The target is the hemin binding protein Hbp from Legionella.

Target sequence: MKFKSLLTTLIASSAISLSAHAIPLHNPLVCPKAQDIKAEGLFMGYHVFMGLYFTVKQSHYNTEHNWLFGIGPIDADNEEEALNKGRALLPKLSGNPVPGKITKNEWGCAYTINQDYLAVAVLADDAPSPLKLKQFFKAQG

Starting binder: MSEKQREIARKAFRLGIAAYKRYITDGDREAYLKELRKAFRVLKKEKVDKSQIQDFEYFFDEFFGFIDDDELDILAD

Predicted structure:
Amino acid sequence: MKFKSLLTTLIASSAISLSAHAIPLHNPLVCPKAQDIKAEGLFMGYHVFMGLYFTVKQSHYNTEHNWLFGIGPIDADNEEEALNKGRALLPKLSGNPVPGKITKNEWGCAYTINQDYLAVAVLADDAPSPLKLKQFFKAQG
Amino acid sequence: MSEKQREIARKAFRLGIAAYKRYITDGDREAYLKELRKAFRVLKKEKVDKSQIQDFEYFFDEFFGFIDDDELDILAD
């Protein structure tokens, strides 16, 4: 009883501390499940620069928030090729991240494919899609 | 686009991604910015057009929020 009582107390204290410390009671941030991202697929190839793309989709992914998910960099000659390559990578998506600060001001979720690719979902609830604005600007220049 | 230009773009982007992946692992913001600056040096050394350097910068600044606004001067100069 003595040893089990100490372990139980430590576990309970850690759980309480994590709950009180990590997330406010009103913060519903939960990262999209990789399975839900894979099930919805990718929407478009975003040309970053010089034939390198990020393939992306915006969705809630069964969470309470809108997320911009992307895989890149993808070497391609056009958006269709980039999107096809991104879709071929998507089945390799893994990870069960918790939301983290990816800068001082942005929340995101980092997933795994392999060493060559970044796979991230960033919180996008209240922002216009910067992808459409960026894509529009690139088409002019 | 020439194969040399593709290699330049790949090198710069891989440096930026590697810098970001290290940052999410160790949280050292100053080291991240130093590593990211190497990517910009590659583009500048190879005389990549200014508008394409701005597009690269925009991706790391605005698209995923990887760079704070007050950090852009460090990368530009």

Every structure and outcome below comes from computational prediction, and no affinity was measured.

With A9→N + Q54→D + Y58→H, the binder's predicted association with the target deteriorated. A9, on binder helix 1, had nestled against target F49, M50 and L52, whereas asparagine reached only F49. The binder shifted, and its L43 and V48 lost their hold on the same patch. Positions 54 and 58 made little contact before or after, so a polar side chain on that greasy surface was the likeliest problem. The starting design remained the current lead.

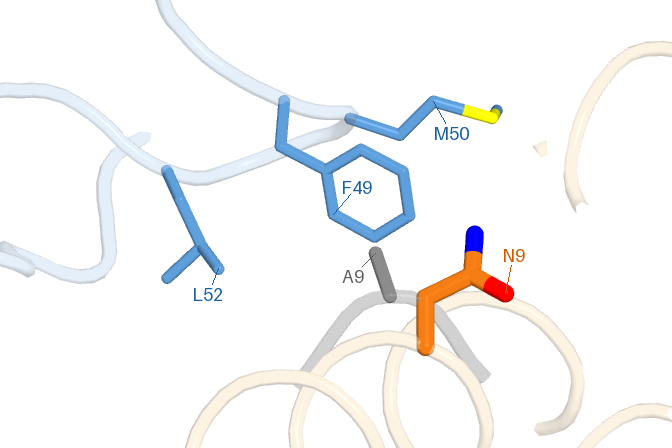
A9→N beside target F49, M50 and L52, with the old side chain gray, the new one orange and target residues blue. Here and below, any dashes link polar atoms that lie close in one sampled model; only those that persist from model to model count as bonds in the text.

Once R10→Y + Y23→R was introduced, the binder was predicted to hold the target more loosely. Y10 lay against target L52, P73 and D75 and hydrogen bonded to the D75 backbone, but could not replace arginine's salt bridge. R23 still touched target I102, while binder K21 lost its backbone hydrogen bonds to target N114 and Q115. The lost polar contacts may have outweighed the added packing.

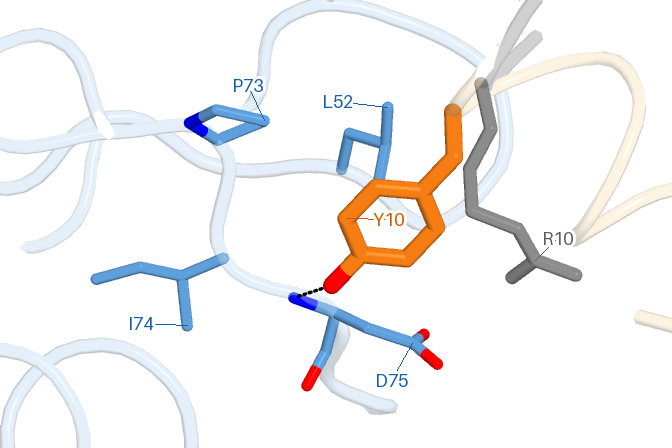
R10→Y with target L52, P73, I74 and D75.

For A12→L + R14→K + F56→T, predicted binding stayed level, and the current lead stood. K14 gained a salt bridge to target D75 and contact with L52, but binder R6 lost its bridges to target D75 and D77. On helix 3, the small T56 only grazed target F49, where phenylalanine had packed. Position 12 stayed off the interface. Gains and losses may simply have cancelled.

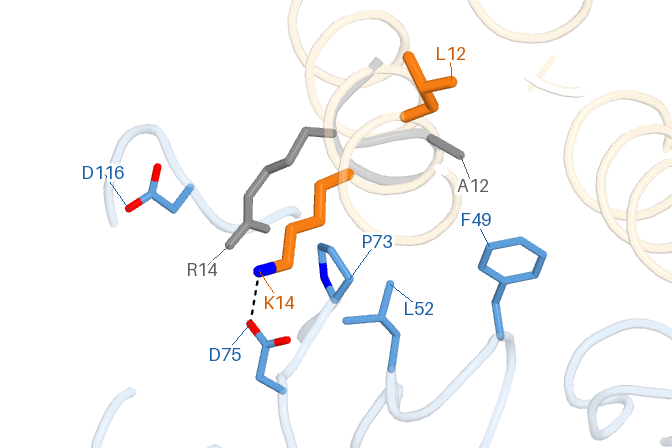
R14→K and A12→L with target F49, L52, P73, D75 and D116.

With R10→L + R14→F, the modelled association deteriorated sharply. The variant had no reliable placement on the target, so its contacts could not be read. Both mutations put hydrophobic side chains in place of arginines near an acidic stretch of the target, and leucine could not have kept R10's salt bridge to target D75.

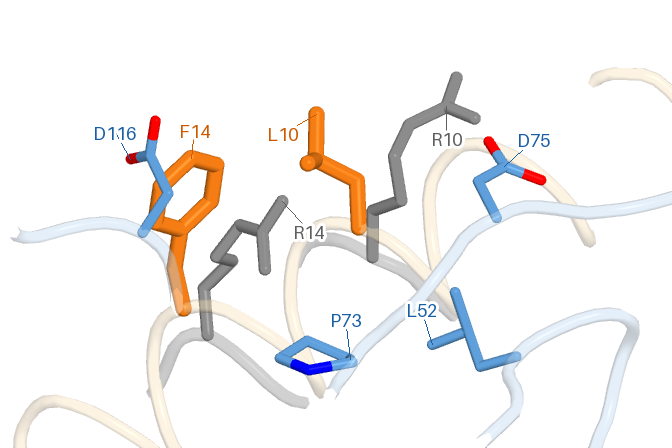
R10→L and R14→F laid onto the earlier design's pose, with target L52, P73, D75 and D116.

Once Y20→W + R29→E + F63→I was in place, the binder was predicted to bind more tightly, and this variant became the current lead. W20 kept tyrosine's packing against target L118 and V120 and added a hydrogen bond to the I102 backbone. E29, on helix 2, formed a salt bridge with target K104, a lysine that suits an acidic neighbor better than an arginine. I63 gave up phenylalanine's contacts with target V56, L68 and L131 as the binder shifted. The new polar contacts plausibly paid for that loss, though no single mutation could be credited.

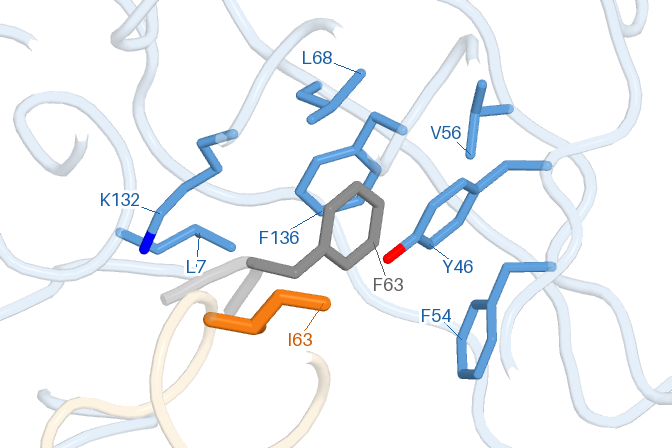
F63→I with target Y46, F54, V56, L68 and nearby residues.

For R10→G + K21→R + L43→R, predicted binding fell steeply. No dependable pose emerged. Glycine removed the salt bridge to target D75 and tends to destabilize helices, while R43 put a charge where leucine had rested on target F49. K21 had only brushed target Q115 in the current lead, making its conservative replacement the least obvious suspect.

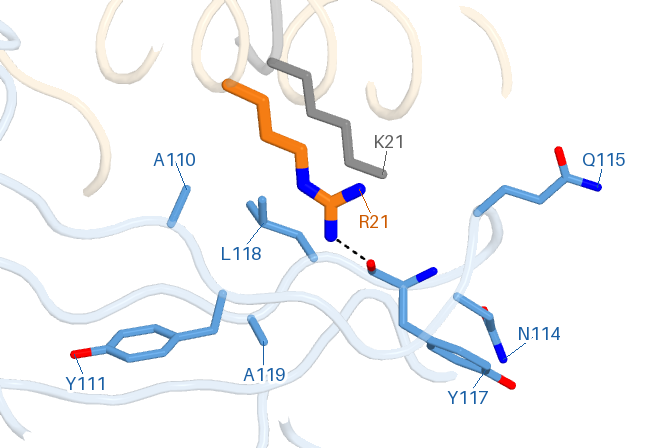
K21→R with target N114, Q115, Y117, L118 and their neighbors.

With K21→G + I24→G, the predicted association held, and the current lead was unchanged. The binder moved, position 24 lost its packing on target I102, and binder W20 lost its hydrogen bond to that residue. G21 merely grazed target I16. K21 had been contributing little contact in this lead, but the contacts did not explain why the other losses were tolerated.

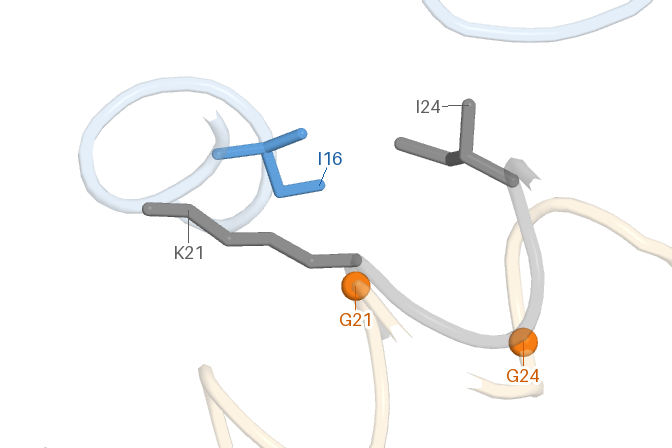
I24→G and K21→G, with the old binder laid onto the new pose and target I16 drawn.

Once Y23→F + F40→Y was introduced, tighter binding was predicted, and the variant took over as the current lead. F23 packed against target I102 and T103 just as tyrosine had, so the hydroxyl appeared dispensable. Position 40 had no lasting target contact in either form. The binder resettled, with its R6 leaving target D75 and D77 for M50, and its R10 picking up M50 and L52. Any benefit may have come indirectly, through that change in seating.

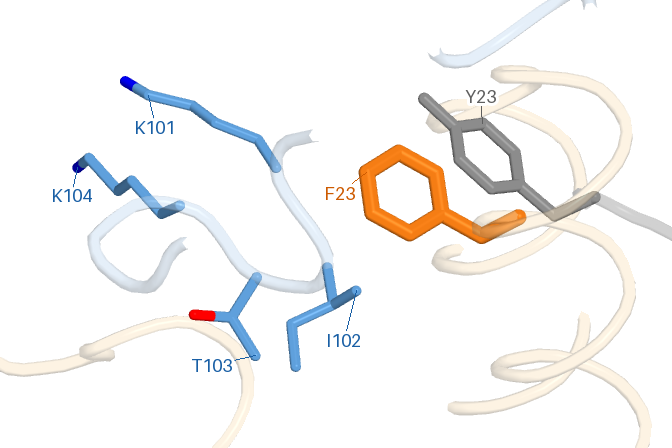
Y23→F with target K101, I102, T103 and K104.

For K21→I + Q52→K + I63→L, predicted binding dropped a long way. In the current lead, K21 lay along target L118 and hydrogen bonded to the backbone of N114 and Y117. Isoleucine, shorter and lacking an amino group, made none of these contacts, which probably mattered. K52 still touched target M50, while position 63 traded its packing and backbone hydrogen bond at target T103 for contact with F136.

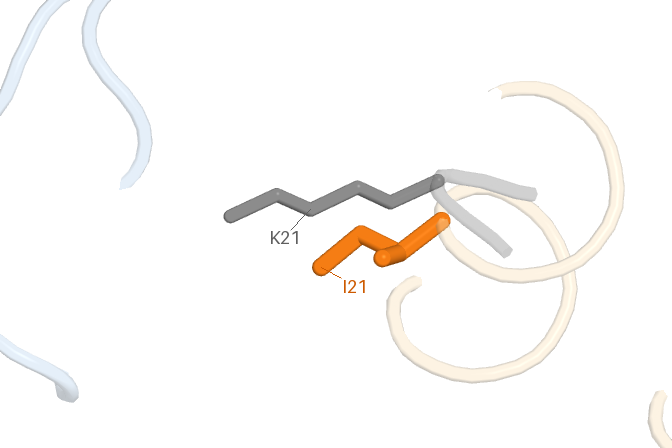
K21→I, with the old binder laid onto the new pose and no target residue near enough to draw.

With Q52→N + E62→Q + I63→L, the modelled association was about the same, so the variant was not kept. N52 stayed on target M50 and L63 on T103. Q62 lost glutamate's salt bridge to target K138 and its hydrogen bond to the F136 backbone, apparently at little cost. Since I63→L was tolerated here, it was less likely to have caused the previous drop.

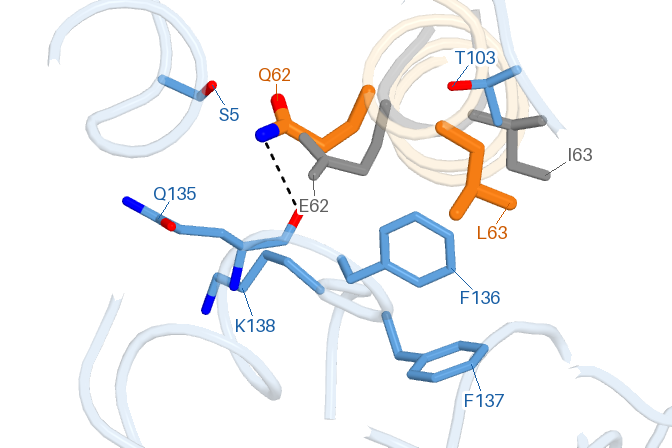
E62→Q and I63→L with target T103, Q135, F136, F137 and K138.

Once F13→I + Y58→H was in place, the binder was predicted to bind much more loosely. F13 had spanned target V48, F49 and L52, and isoleucine no longer reached V48. H58 kept only a glancing contact with target K138, where tyrosine had lain against K138 and Q140. The broad ring at 13 probably filled the hydrophobic patch better, although Y58→H had now appeared in two weakened variants and could not be cleared.

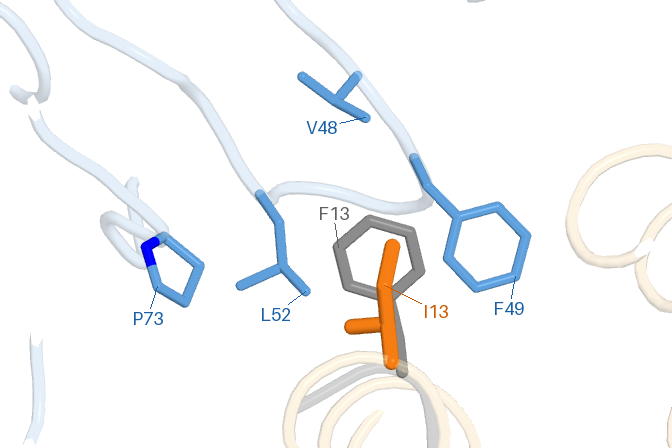
F13→I with target V48, F49, L52 and P73.

For T25→D + Y58→E + F64→L, predicted binding was essentially unchanged, and the current lead stayed. E58 lost tyrosine's contacts with target K138 and Q140 and formed no salt bridge despite its charge. L64 packed on target T103 as binder I63 let go of it, and position 25 remained off the interface. Y58's packing thus looked expendable, which pointed more toward F13→I in the preceding variant.

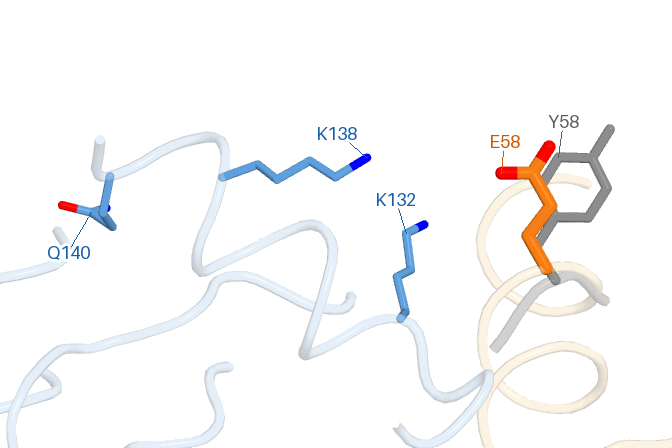
Y58→E with target K132, K138 and Q140.

With F23→N + I24→Y + T25→W, the predicted association deteriorated badly. The binder adopted a different pose, in which N23 had none of phenylalanine's packing against target I102 and T103. Y24 touched those residues instead, and W25 skimmed target K101. Swapping a ring for a small polar group while adding bulk next door probably spoiled the fit at the end of helix 1.

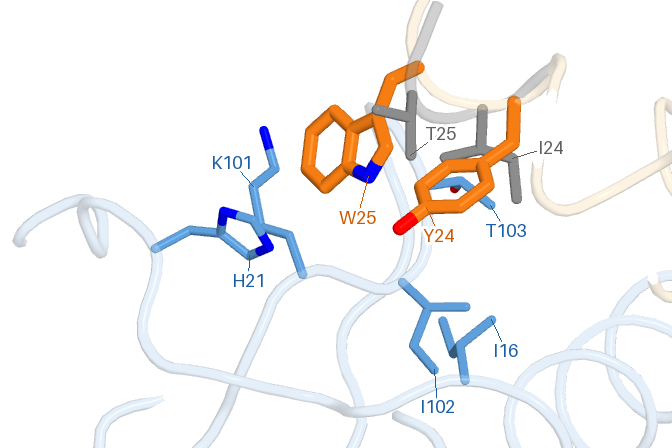
I24→Y and T25→W, with the old binder laid onto the new pose, near target K101, I102 and T103.

Once E62→K + F64→L was introduced, far looser binding was predicted. E62 had paired with target K138 and packed against Q135 and F136, whereas lysine only brushed F136. The binder shifted, its R6 and R10 came off target M50, and L64 made only faint contacts. Both F64→L and a neutral residue at 62 had been tolerated in other variants, so repulsion between binder K62 and target K138 was the most plausible cause.

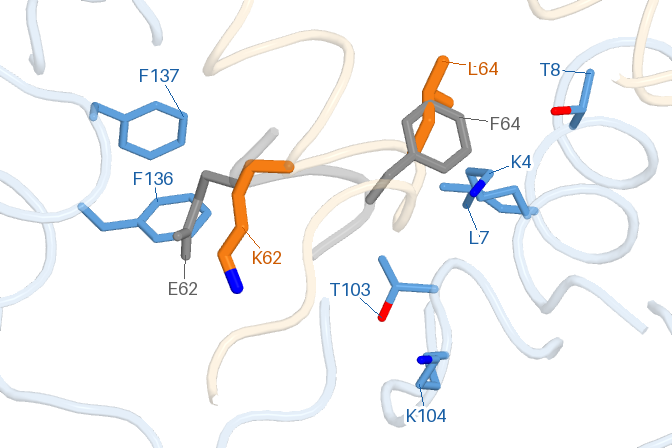
E62→K and F64→L with target T103, K104, F136, F137 and nearby residues.

For R6→Y + Q52→A + E62→Q, predicted binding rose, and this became the current lead. Y6 packed on target M50, as arginine had, and also hydrogen bonded to its backbone. Binder R10 exchanged its packing on M50 for a backbone hydrogen bond too. A52 kept only slight contact with target F49 and M50, and Q62 left the interface. E62→Q had been part of a neutral variant earlier, so a better grip on the M50 loop seemed the likelier source of the gain.

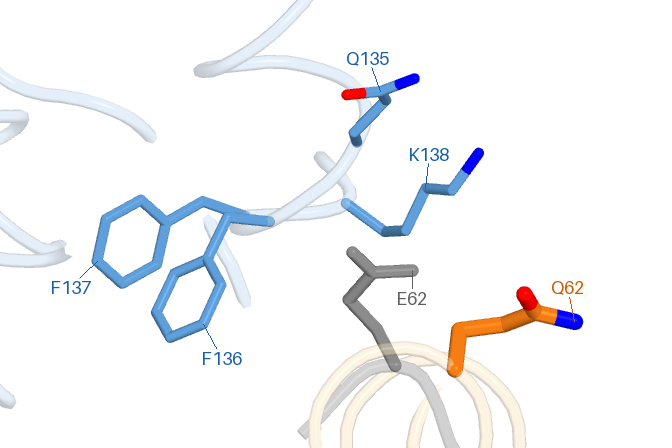
E62→Q with target Q135, F136, F137 and K138.

With R10→H + K21→L, the modelled association weakened greatly. H10 still touched target L52 and hydrogen bonded to D75, but the salt bridge was gone, as were the bonds from binder positions 6 and 10 to the target M50 backbone. L21 kept the packing on target L118 but could not bond to N114 or Y117. At both sites, a long side chain with a charged tip seemed to offer more than packing alone.

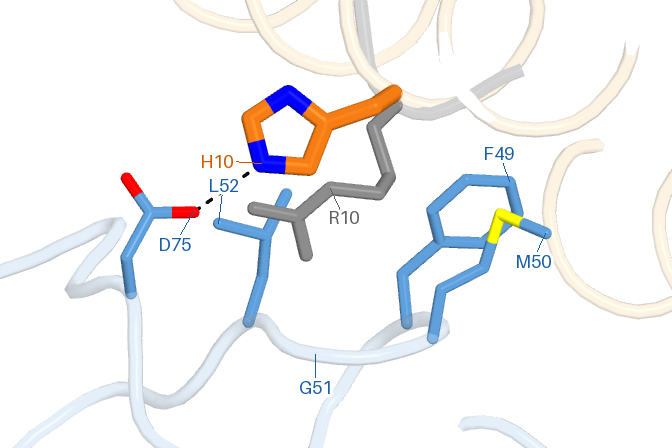
R10→H with target F49, M50, G51, L52 and D75.

Once R14→I + D55→Q + F64→L was in place, the binder was predicted to bind more loosely. I14 touched target L52 but fell short of P73, which arginine had reached. Q55 stayed on target F49. L64 kept its contact with target T103 but lost the backbone-to-backbone hydrogen bond with K104. Either loss could have contributed, as that bond had been absent from the lead in which F64→L was tolerated.

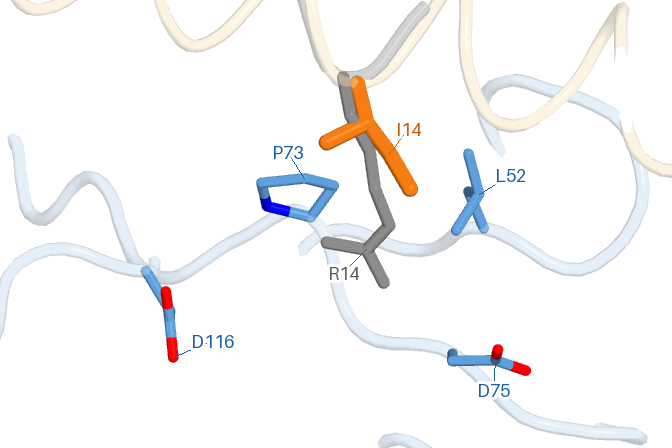
R14→I with target L52, P73, D75 and D116.

For S2→T + E3→K, predicted binding did not move appreciably, and the current lead was retained. Neither position, at the binder's N-terminus, had a stable target contact before or after, which probably explained why even a charge reversal made little difference.

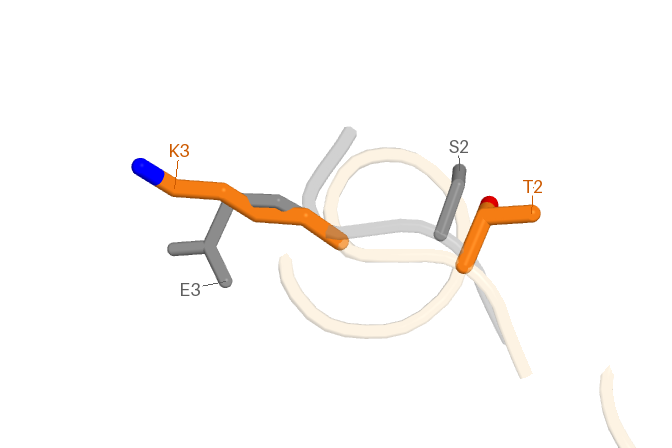
S2→T and E3→K, with no target residue near enough to draw.

The best design overall carried R6→Y + Y20→W + Y23→F + R29→E + F40→Y + Q52→A + E62→Q + F63→I. It was predicted to bind far better than the starting design, with a confidently modelled interface.

Final binder: MSEKQYEIARKAFRLGIAAWKRFITDGDEEAYLKELRKAYRVLKKEKVDKSAIQDFEYFFDQIFGFIDDDELDILAD

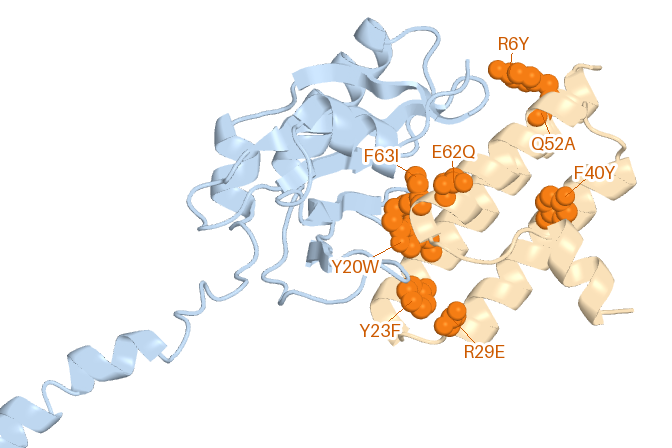
The whole final complex, with the target pale blue, the binder pale orange and the side chains that differ from the start as orange spheres.

The predictions favored a binder whose helix 1 combined hydrophobic packing with well-placed polar anchors, though mutations came in groups and individual roles remain inferences. Target V48, F49, M50 and L52 were best met by a small A9 and an aromatic F13, with Y6 bonding to the M50 backbone. Around target I102, T103 and L118, the preference was for rings, W20 and F23. Helix 3 added support, with F56 and F59 on the target V48 and F49 patch, and the backbone at 63 and 64 bonding to target T103 and K104.

The favored anchors were long and basic. Binder R10 paired with target D75, and every variant that replaced it was predicted to bind more weakly. Position 14 accepted arginine or lysine. Binder K21 reached the backbone of target N114 and Y117, although glycine was tolerated in a lead where it was not making those bonds.

The predictions argued against polar replacements at binder positions 9 and 23, a smaller side chain at 13, hydrophobic replacements at 10, 14 and 21, added bulk at 24 and 25, and a positive charge at 62 facing target K138. Binder positions 2, 3 and 12 stayed off the interface and appeared open to change.